# A nanobody against PhnH, edit by edit

The target is PhnH, a protein of the phosphonate C-P lyase system, from Holdemania.

Target sequence: MNKEQVYSLHRVYRKVLDAMARPGTIQSLQEESAMIRLDGGCLPAAQCLIQLLLDADTTFCAFSADEALERKISQLTYCPIRPLEKAAYVLVTKSVAAALPSVIEQVSGGTLEDPQLGATLIVECSALKSGGELVLKGPGIQEAVRCQIETRAGWIEARAEKNAEFPLGVDLIFVDPKGQLLCLPRTTQISKEAEAWPM

Starting nanobody (VHH): QVQLQESGGGLVQAGGSLRLSCAGSGRTSRLRFTAWFRQAPGKEREFVSSIKRGSNIIVYRDSVKGRFTIARDNAANAVYLQMNSLKPEDTAVYYCAASERFSPFQYWGQGTQVTVSS

Predicted structure:
Amino acid sequence: MNKEQVYSLHRVYRKVLDAMARPGTIQSLQEESAMIRLDGGCLPAAQCLIQLLLDADTTFCAFSADEALERKISQLTYCPIRPLEKAAYVLVTKSVAAALPSVIEQVSGGTLEDPQLGATLIVECSALKSGGELVLKGPGIQEAVRCQIETRAGWIEARAEKNAEFPLGVDLIFVDPKGQLLCLPRTTQISKEAEAWPM
Amino acid sequence: QVQLQESGGGLVQAGGSLRLSCAGSGRTSRLRFTAWFRQAPGKEREFVSSIKRGSNIIVYRDSVKGRFTIARDNAANAVYLQMNSLKPEDTAVYYCAASERFSPFQYWGQGTQVTVSS
Repeated sequence: MNKEQVYSLHRVYRKVLDAMARPGTIQSLQEESAMIRLDGGCLPAAQCLIQLLLDADTTFCAFSADEALERKISQLTYCPIRPLEKAAYVLVTKSVAAALPSVIEQVSGGTLEDPQLGATLIVECSALKSGGELVLKGPGIQEAVRCQIETRAGWIEARAEKNAEFPLGVDLIFVDPKGQLLCLPRTTQISKEAEAWPM
Repeated sequence: QVQLQESGGGLVQAGGSLRLSCAGSGRTSRLRFTAWFRQAPGKEREFVSSIKRGSNIIVYRDSVKGRFTIARDNAANAVYLQMNSLKPEDTAVYYCAASERFSPFQYWGQGTQVTVSS
């Protein structure tokens, strides 16, 4: 990895830390995404997270219409592939966005003895800053934060059920085609904003 | 279980240096991320620096970049924070934190006091 790629990963690391500390806020990985060399199959921002988070000392699996993607990631990162219910990191690409609620249901939420075994999901969405407005509350949020995540329906309800008993649950990292990043730790409470639409 | 113990704090004049140490005991082999945080009286705890094990991926808070250096010593099972060119605004209790996963940090030390006098 050359010097410019190393600096890029340091910036990615800081941005993900900031996004987790302040749930619902947007960070941009657009510049860092320009350093990506993995060919196709997932968004450049997801590839930044893969290079940062995956290595030989953790585990993952991936859901994509590209059947070769999971093996390519494992070969690139040396990260072992594990079944969905045991993987530490789970990638859900935009090509299979409709699967996200089912993936959330099946991933590890951890155990009371080891709640840290709950999965971290890297989720590609159609857009951040568009879609139905969500209201967020919880740690890292002074009163409330509003955000928008455009993707297939059902994940909010699935996440709520998965995260129902703290400290169990899963953490979500959303990325979009513009290189935007948004994090929802398991402790973040989500409610939908009612909208008045013409019928 | 994992226990973290900070050491190396103390009183130092502005412009001086201190080296903080974070020693881990227990089931530390799965820890992948170690960070330093600090908290001044009446202020919220703030991030200082973090290091990912097995790589040279490191993050610093902007206000300490170029003055502080984080490093891992695998043989000693320890993470260090070398603090140079200290300023009075660096006065705080410094906490070591560690985790198996990226976030949140699972284990925290009791803290070590750093006081920088003018």

Residues are numbered sequentially along each chain, not by an antibody scheme. All structures and effects on binding described here are computational predictions, not measurements.

The site centers on a target helix bearing His10, Tyr13, Arg14, Val16, Leu17 and Met20. Nearby lie Leu52 and Leu53, an acidic loop with Asp55 and Asp57, and the stretch from Asp114 to Gly118. The starting nanobody, which is the initial lead, meets the helix with CDR2, Phe33, Phe102, Ser103 and a few framework residues. Its Arg32, Lys52 and Arg53 face the acidic loop, while Arg101 reaches toward the target's Gln116 and Leu117.

## 1. Gly54→Arg + Phe102→Val

Predicted affinity rises sharply. In CDR2, Gly54 has no stable contact, whereas arginine lies against the target's Asp55 and forms a salt bridge with its Asp57. In CDR3, valine keeps the phenylalanine's packing on target Tyr13, Val16 and Leu53, but gives up Leu17, Met20 and a backbone hydrogen bond to Tyr89. The binder's Arg27 also gains a salt bridge to target Asp114.

Added positive charge beside an acidic loop is a plausible benefit, though neither edit is tested alone. This variant becomes the current lead.

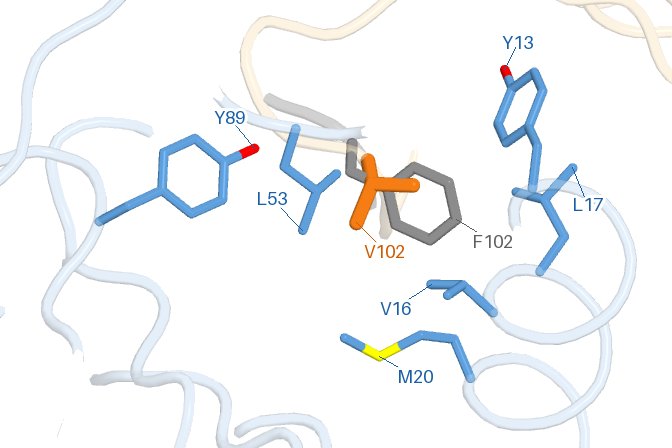
Phe102→Val beside target Tyr13, Val16, Leu17, Met20 and Leu53, with the old side chain gray, the new one orange and target residues blue. Dashes in these pictures mark polar contacts in a single prediction; a bond that most other predictions lack is treated as absent in the text.

## 2. Ser103→Lys + Tyr107→His

The result is a large predicted loss, and the model cannot place the binder reliably. In the current lead, Ser103 of CDR3 rests on the target's Met20, while Tyr107 only grazes its Gln116. A long, charged lysine may be hard to accommodate against methionine, but the histidine could also contribute. Both edits are dropped.

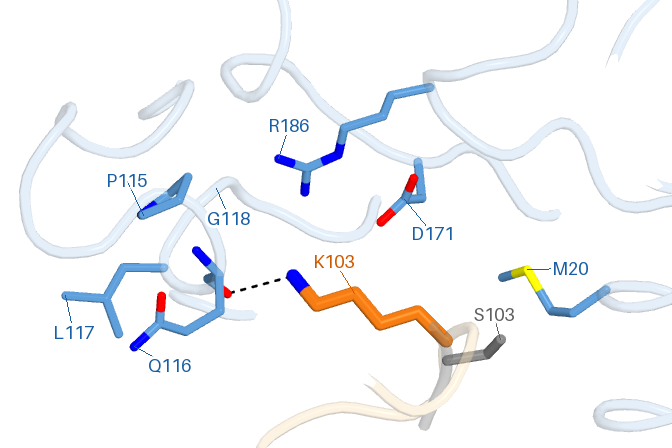
Ser103→Lys, with target Met20, Gln116, Asp171 and Arg186.

## 3. Arg53→Tyr + Ile57→Leu + Ser103→Val

Predicted affinity falls steeply. Tyrosine at CDR2 position 53 loses the salt bridge to target Asp57. Leucine at 57 still touches the target's His10 and Tyr13, but no longer its Leu9 or Leu52. Val103 keeps target Met20 and adds Leu53 and a backbone hydrogen bond to Tyr89.

The binder shifts as a whole, making some new contacts while its Arg32 loses its links to target Leu53, Asp55 and Asp57. A weaker hold on the acidic loop probably outweighs the additions, and the current lead stays.

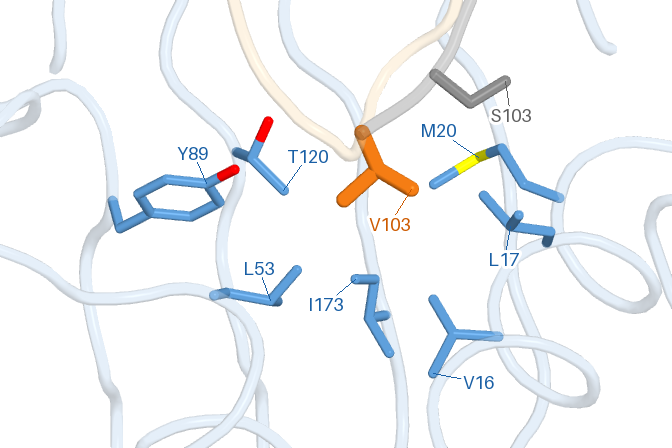
Ser103→Val near target Met20, Leu53 and Tyr89.

## 4. Glu100→Thr + Val102→Leu

Predicted affinity decreases. Glu100 in CDR3 packs against the target's Gln116, which the shorter threonine hardly reaches. Leu102 retains valine's partners and adds target Leu17, but the neighboring Arg101 loses its packing on target Tyr89. The larger side chain may nudge the loop, or the thinner contact at 100 may be the cost. Neither edit is kept.

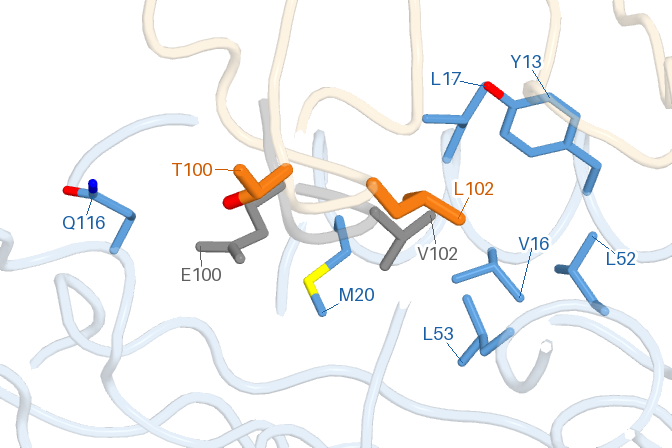
Val102→Leu and Glu100→Thr, with target Tyr13, Val16, Leu17, Leu53 and Gln116.

## 5. Phe33→Ile + Ser103→Asp

This pair brings a large predicted loss and leaves the binding geometry uncertain. Phe33 of CDR1 ordinarily packs on the target's Tyr13, and isoleucine offers no ring for that contact. Aspartate at 103 would put a charge against the target's nonpolar Met20, where shedding water is costly. Either could be responsible, and both are discarded.

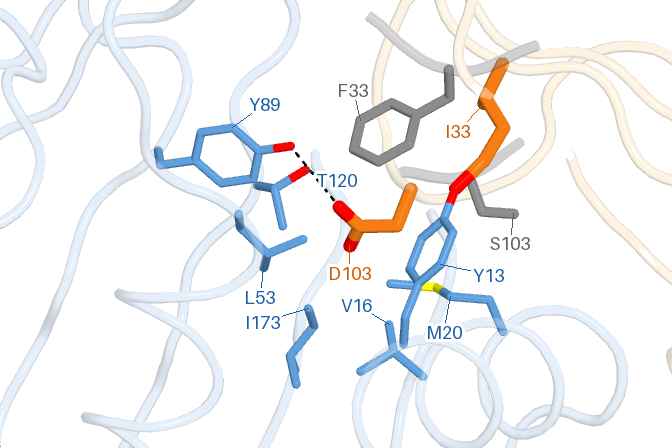
Ser103→Asp and Phe33→Ile, with target Tyr13, Val16, Met20 and Leu53.

## 6. Ser50→Asp + Ile57→Val

Predicted affinity drops far below that of the current lead, although the contacts change little. Like serine, Asp50 in CDR2 packs on the target's Tyr13 and hydrogen-bonds to it. The smaller Val57 keeps target Leu9, His10 and Tyr13 but lets go of Leu52. The binder's Arg27 also loses its salt bridge to target Asp114. These differences do not readily explain so large a fall, and the variant is set aside.

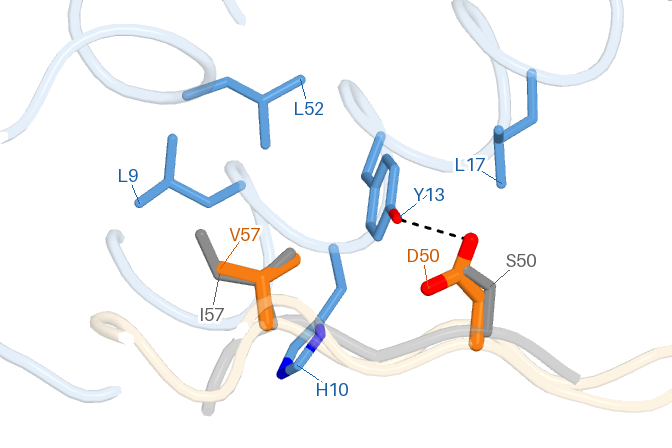
Ile57→Val and Ser50→Asp beside target Leu9, His10, Tyr13 and Leu52.

## 7. Arg54→Tyr + Tyr107→Asp

Predicted affinity is essentially unchanged. Tyr54 packs on the target's Asp57 in place of the arginine's salt bridge, and position 107 remains at the fringe of target Gln116. Elsewhere, the binder's Arg30 gains a salt bridge to target Asp114, and its Arg32 stops packing on Asp57.

The charge at 54 thus seems dispensable here, unless other changes compensate, which cautions against crediting it with the gain in variant 1. The current lead is retained.

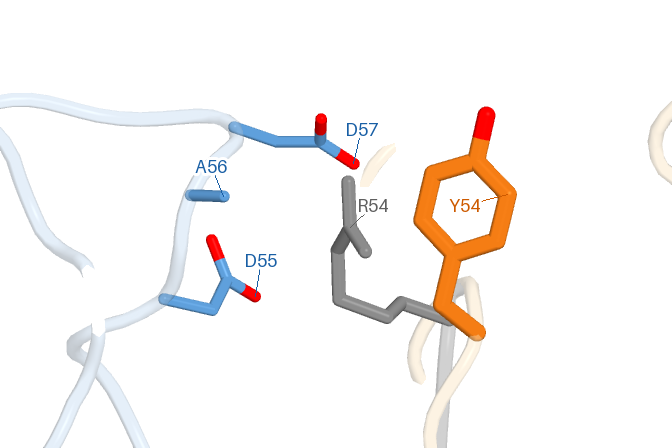
Arg54→Tyr beside target Asp55, Ala56 and Asp57.

## 8. Ser50→Asp

On its own, this edit causes a large predicted loss, so it is enough to account for variant 6. The hydrogen bond and packing with target Tyr13 again survive, and the binder's Arg27 again parts from target Asp114.

A likely explanation is that a carboxylate is partly buried beside the target's Tyr13 and Leu17, where a hydrogen bond cannot repay the cost of removing its water. Serine makes the same bond without a charge, and it stays.

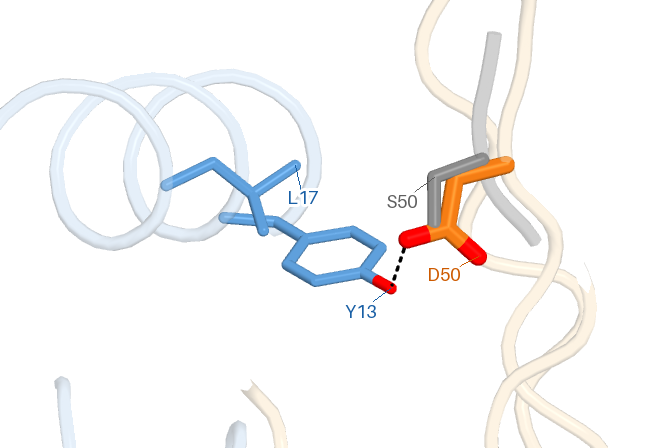
Ser50→Asp near target Tyr13 and Leu17.

## 9. Arg53→Gly + Ile57→Val + Glu100→Tyr

Predicted affinity falls. Gly53 forfeits the salt bridge to target Asp57, while Val57 this time keeps all of isoleucine's partners. Tyr100 hydrogen-bonds to the target's Gln116 and packs on both Gln116 and Leu117.

Despite these additions, the binder's Arg32 loses its hold on target Leu53 and Thr58, and its Val59 leaves target Leu17. As in variant 3, replacing Arg53 coincides with a disturbed Arg32, suggesting that the two work together. The edits are not carried forward.

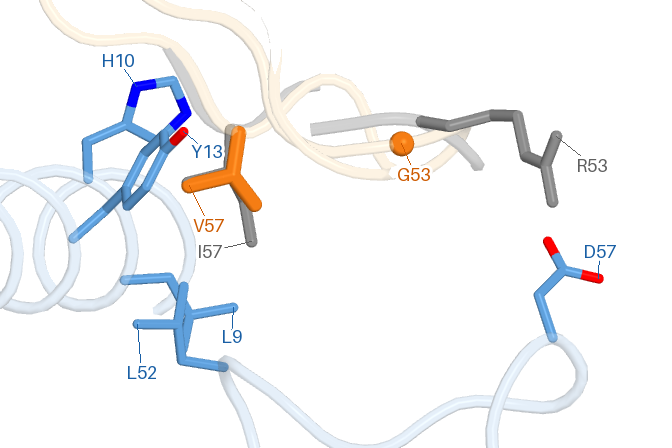
Ile57→Val and Arg53→Gly, with target Leu9, His10, Tyr13, Leu52 and Asp57.

## 10. Arg32→Lys

Although the charge is conserved, predicted affinity decreases. Lysine at this CDR1 position keeps the salt bridge to target Asp55 and the packing on Asp57. It loses the hydrogen bond to the backbone of target Leu53 and the contact with Thr58, and the binder's Arg53 no longer pairs with target Asp57.

Arginine's broad guanidinium group can donate hydrogen bonds in several directions, and probably ties this region together as lysine's compact amine cannot. Arg32 remains.

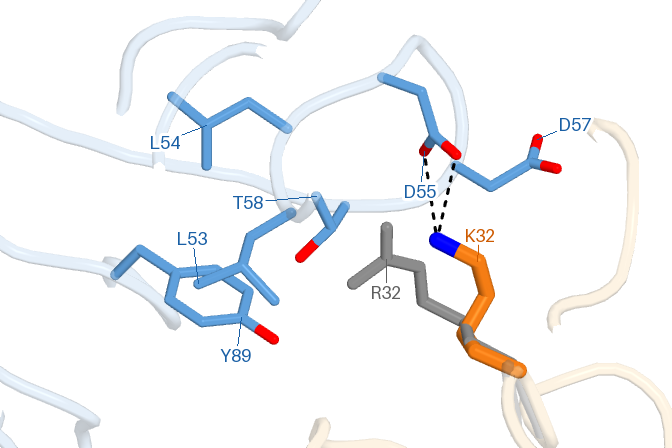
Arg32→Lys among target Leu53, Asp55, Asp57 and Thr58.

## 11. Ile58→Trp

Predicted affinity increases. Ile58 in CDR2 engages the target's His10 only through a backbone hydrogen bond. Tryptophan preserves that bond and also packs against the histidine, while the binder's Ile57 slips away from target Leu52.

A flat aromatic side chain suits an imidazole ring, and this added packing is the likely source of the gain. The variant takes over as the current lead.

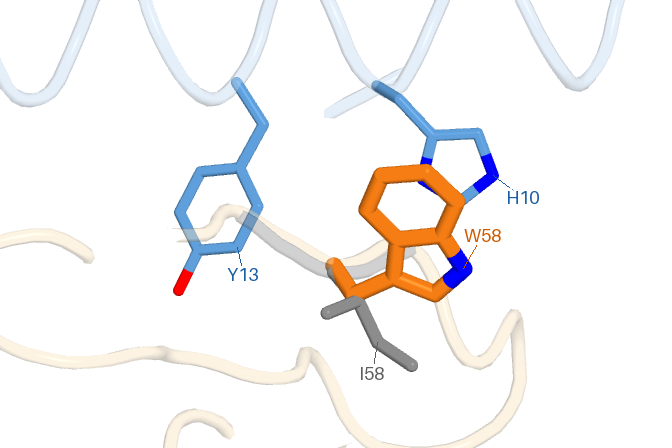
Ile58→Trp beside target His10 and Tyr13.

## 12. Arg54→Tyr + Ile57→Phe + Arg101→Gln

Predicted affinity falls heavily, with no dependable arrangement of the complex. In the current lead, Arg101 packs on the target's Ala88, Tyr89 and Leu117 and hydrogen-bonds to the backbone of Leu117 and Gly118. Glutamine is shorter and uncharged. Phenylalanine at 57 may crowd the place isoleucine fills against target Leu9, His10 and Tyr13.

Since Tyr54, which removes a salt bridge, was tolerated in variant 7, the other two edits are likelier causes. None is adopted.

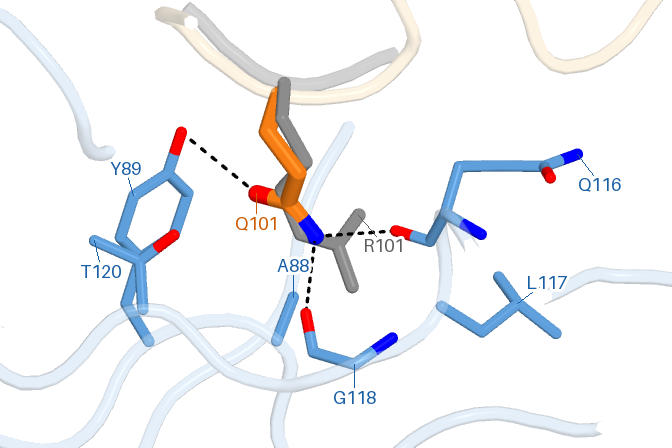
Arg101→Gln near target Ala88, Tyr89, Leu117 and Gly118.

## 13. Phe33→Ala + Arg53→Leu

A large predicted loss follows, and the binder's placement is unresolved. Alanine removes the ring that packs on target Tyr13, and leucine cannot form a salt bridge with target Asp57. Both positions also featured in earlier losses, though never alone, so their shares remain unknown. The current lead stands.

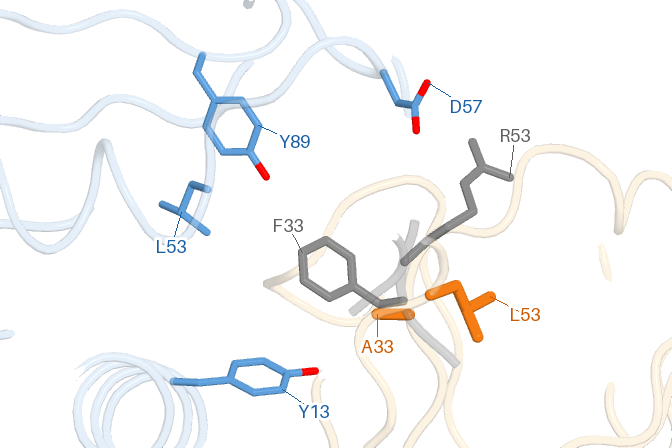
Phe33→Ala and Arg53→Leu, with target Tyr13, Leu53, Asp57 and Tyr89.

## 14. Trp58→Tyr + Glu100→Val + Gln106→Asp

Predicted affinity rises. Tyr58 maintains the backbone hydrogen bond and packing with target His10. Val100 packs on the target's Gln116, which Glu100 only brushes in the current lead, and Asp106 in CDR3 keeps the glutamine's contact with that same residue.

The binder's unedited Arg101 changes partners. It leaves target Ala88 and the backbone of Leu117 and Gly118, packs on Gln116 and forms a salt bridge with Asp171, albeit close to the target's positive Arg186. This rearrangement may underlie the gain, but no single edit can be credited. All three enter the current lead.

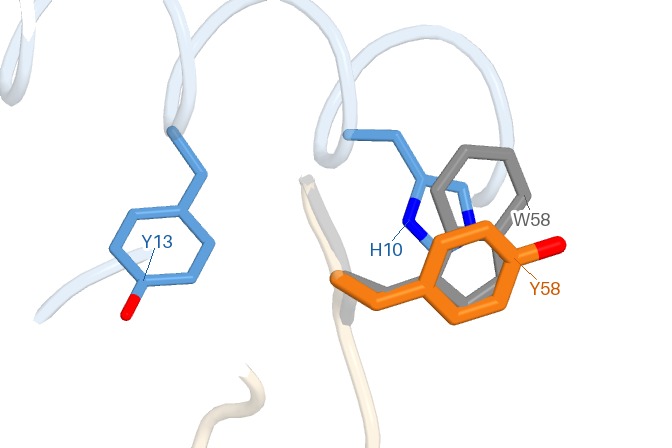
Trp58→Tyr beside target His10 and Tyr13.

## 15. Tyr58→Thr + Arg101→Lys + Val102→Leu

The outcome is a predicted loss. The binder's Thr58 keeps the contacts with target His10 and adds a hydrogen bond, but lacks a ring. Lys101 abandons the salt bridge to target Asp171 and settles by Tyr89, Gly118 and Thr120, still near the like-charged Arg186. Leu102 again adds target Leu17, and again belongs to a variant that does worse.

The lost salt bridge and ring may outweigh the new contacts. The current lead is unchanged.

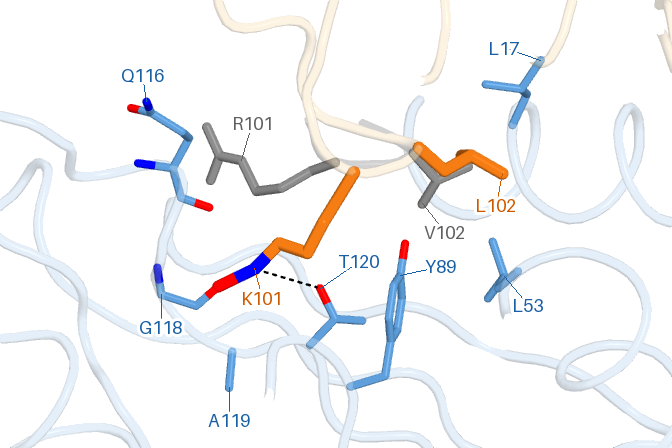
Arg101→Lys and Val102→Leu, with target Leu17, Leu53, Tyr89, Gly118 and Thr120.

## The resulting design

Variant 14 is the best overall, carrying Gly54→Arg + Ile58→Tyr + Glu100→Val + Phe102→Val + Gln106→Asp. Its predicted affinity is far above that of the start, and its interface is modelled with confidence.

Final sequence: QVQLQESGGGLVQAGGSLRLSCAGSGRTSRLRFTAWFRQAPGKEREFVSSIKRRSNIYVYRDSVKGRFTIARDNAANAVYLQMNSLKPEDTAVYYCAASVRVSPFDYWGQGTQVTVSS

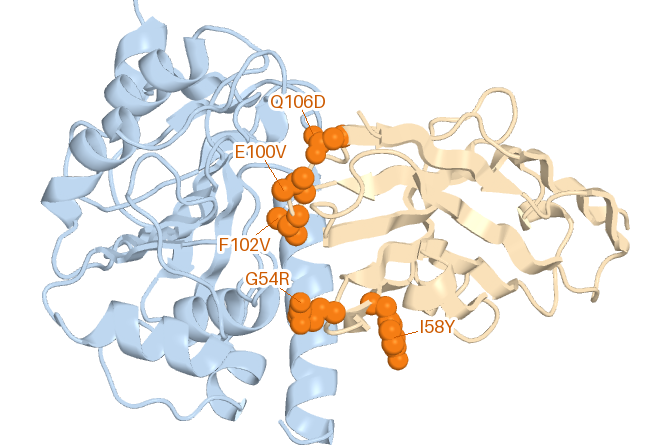
The final complex, with the target pale blue, the binder pale orange and side chains that differ from the start as orange spheres.

## What this target wants from a binder

Along the target's helix, the predictions favor an aromatic residue at binder position 58 against His10, and a small, neutral serine at 50 against Tyr13. Single edits support both choices. Combined edits also point to Phe33, Ile57 and a compact Val102 around target Tyr13, and to Ser103 against target Met20.

At the acidic loop, the predictions favor arginine over lysine at binder position 32 and, less directly, arginine at 53. Position 54 appears to accept arginine or tyrosine. Near target Gln116 and Asp171, the preferred combination is the binder's Val100, Arg101 and Asp106.

The clearest thing to avoid is aspartate at 50. Charge at 103, loss of the ring at 33 and replacement of Arg53 or Arg101 are also suspect, as each appears only in variants with lower predicted affinity.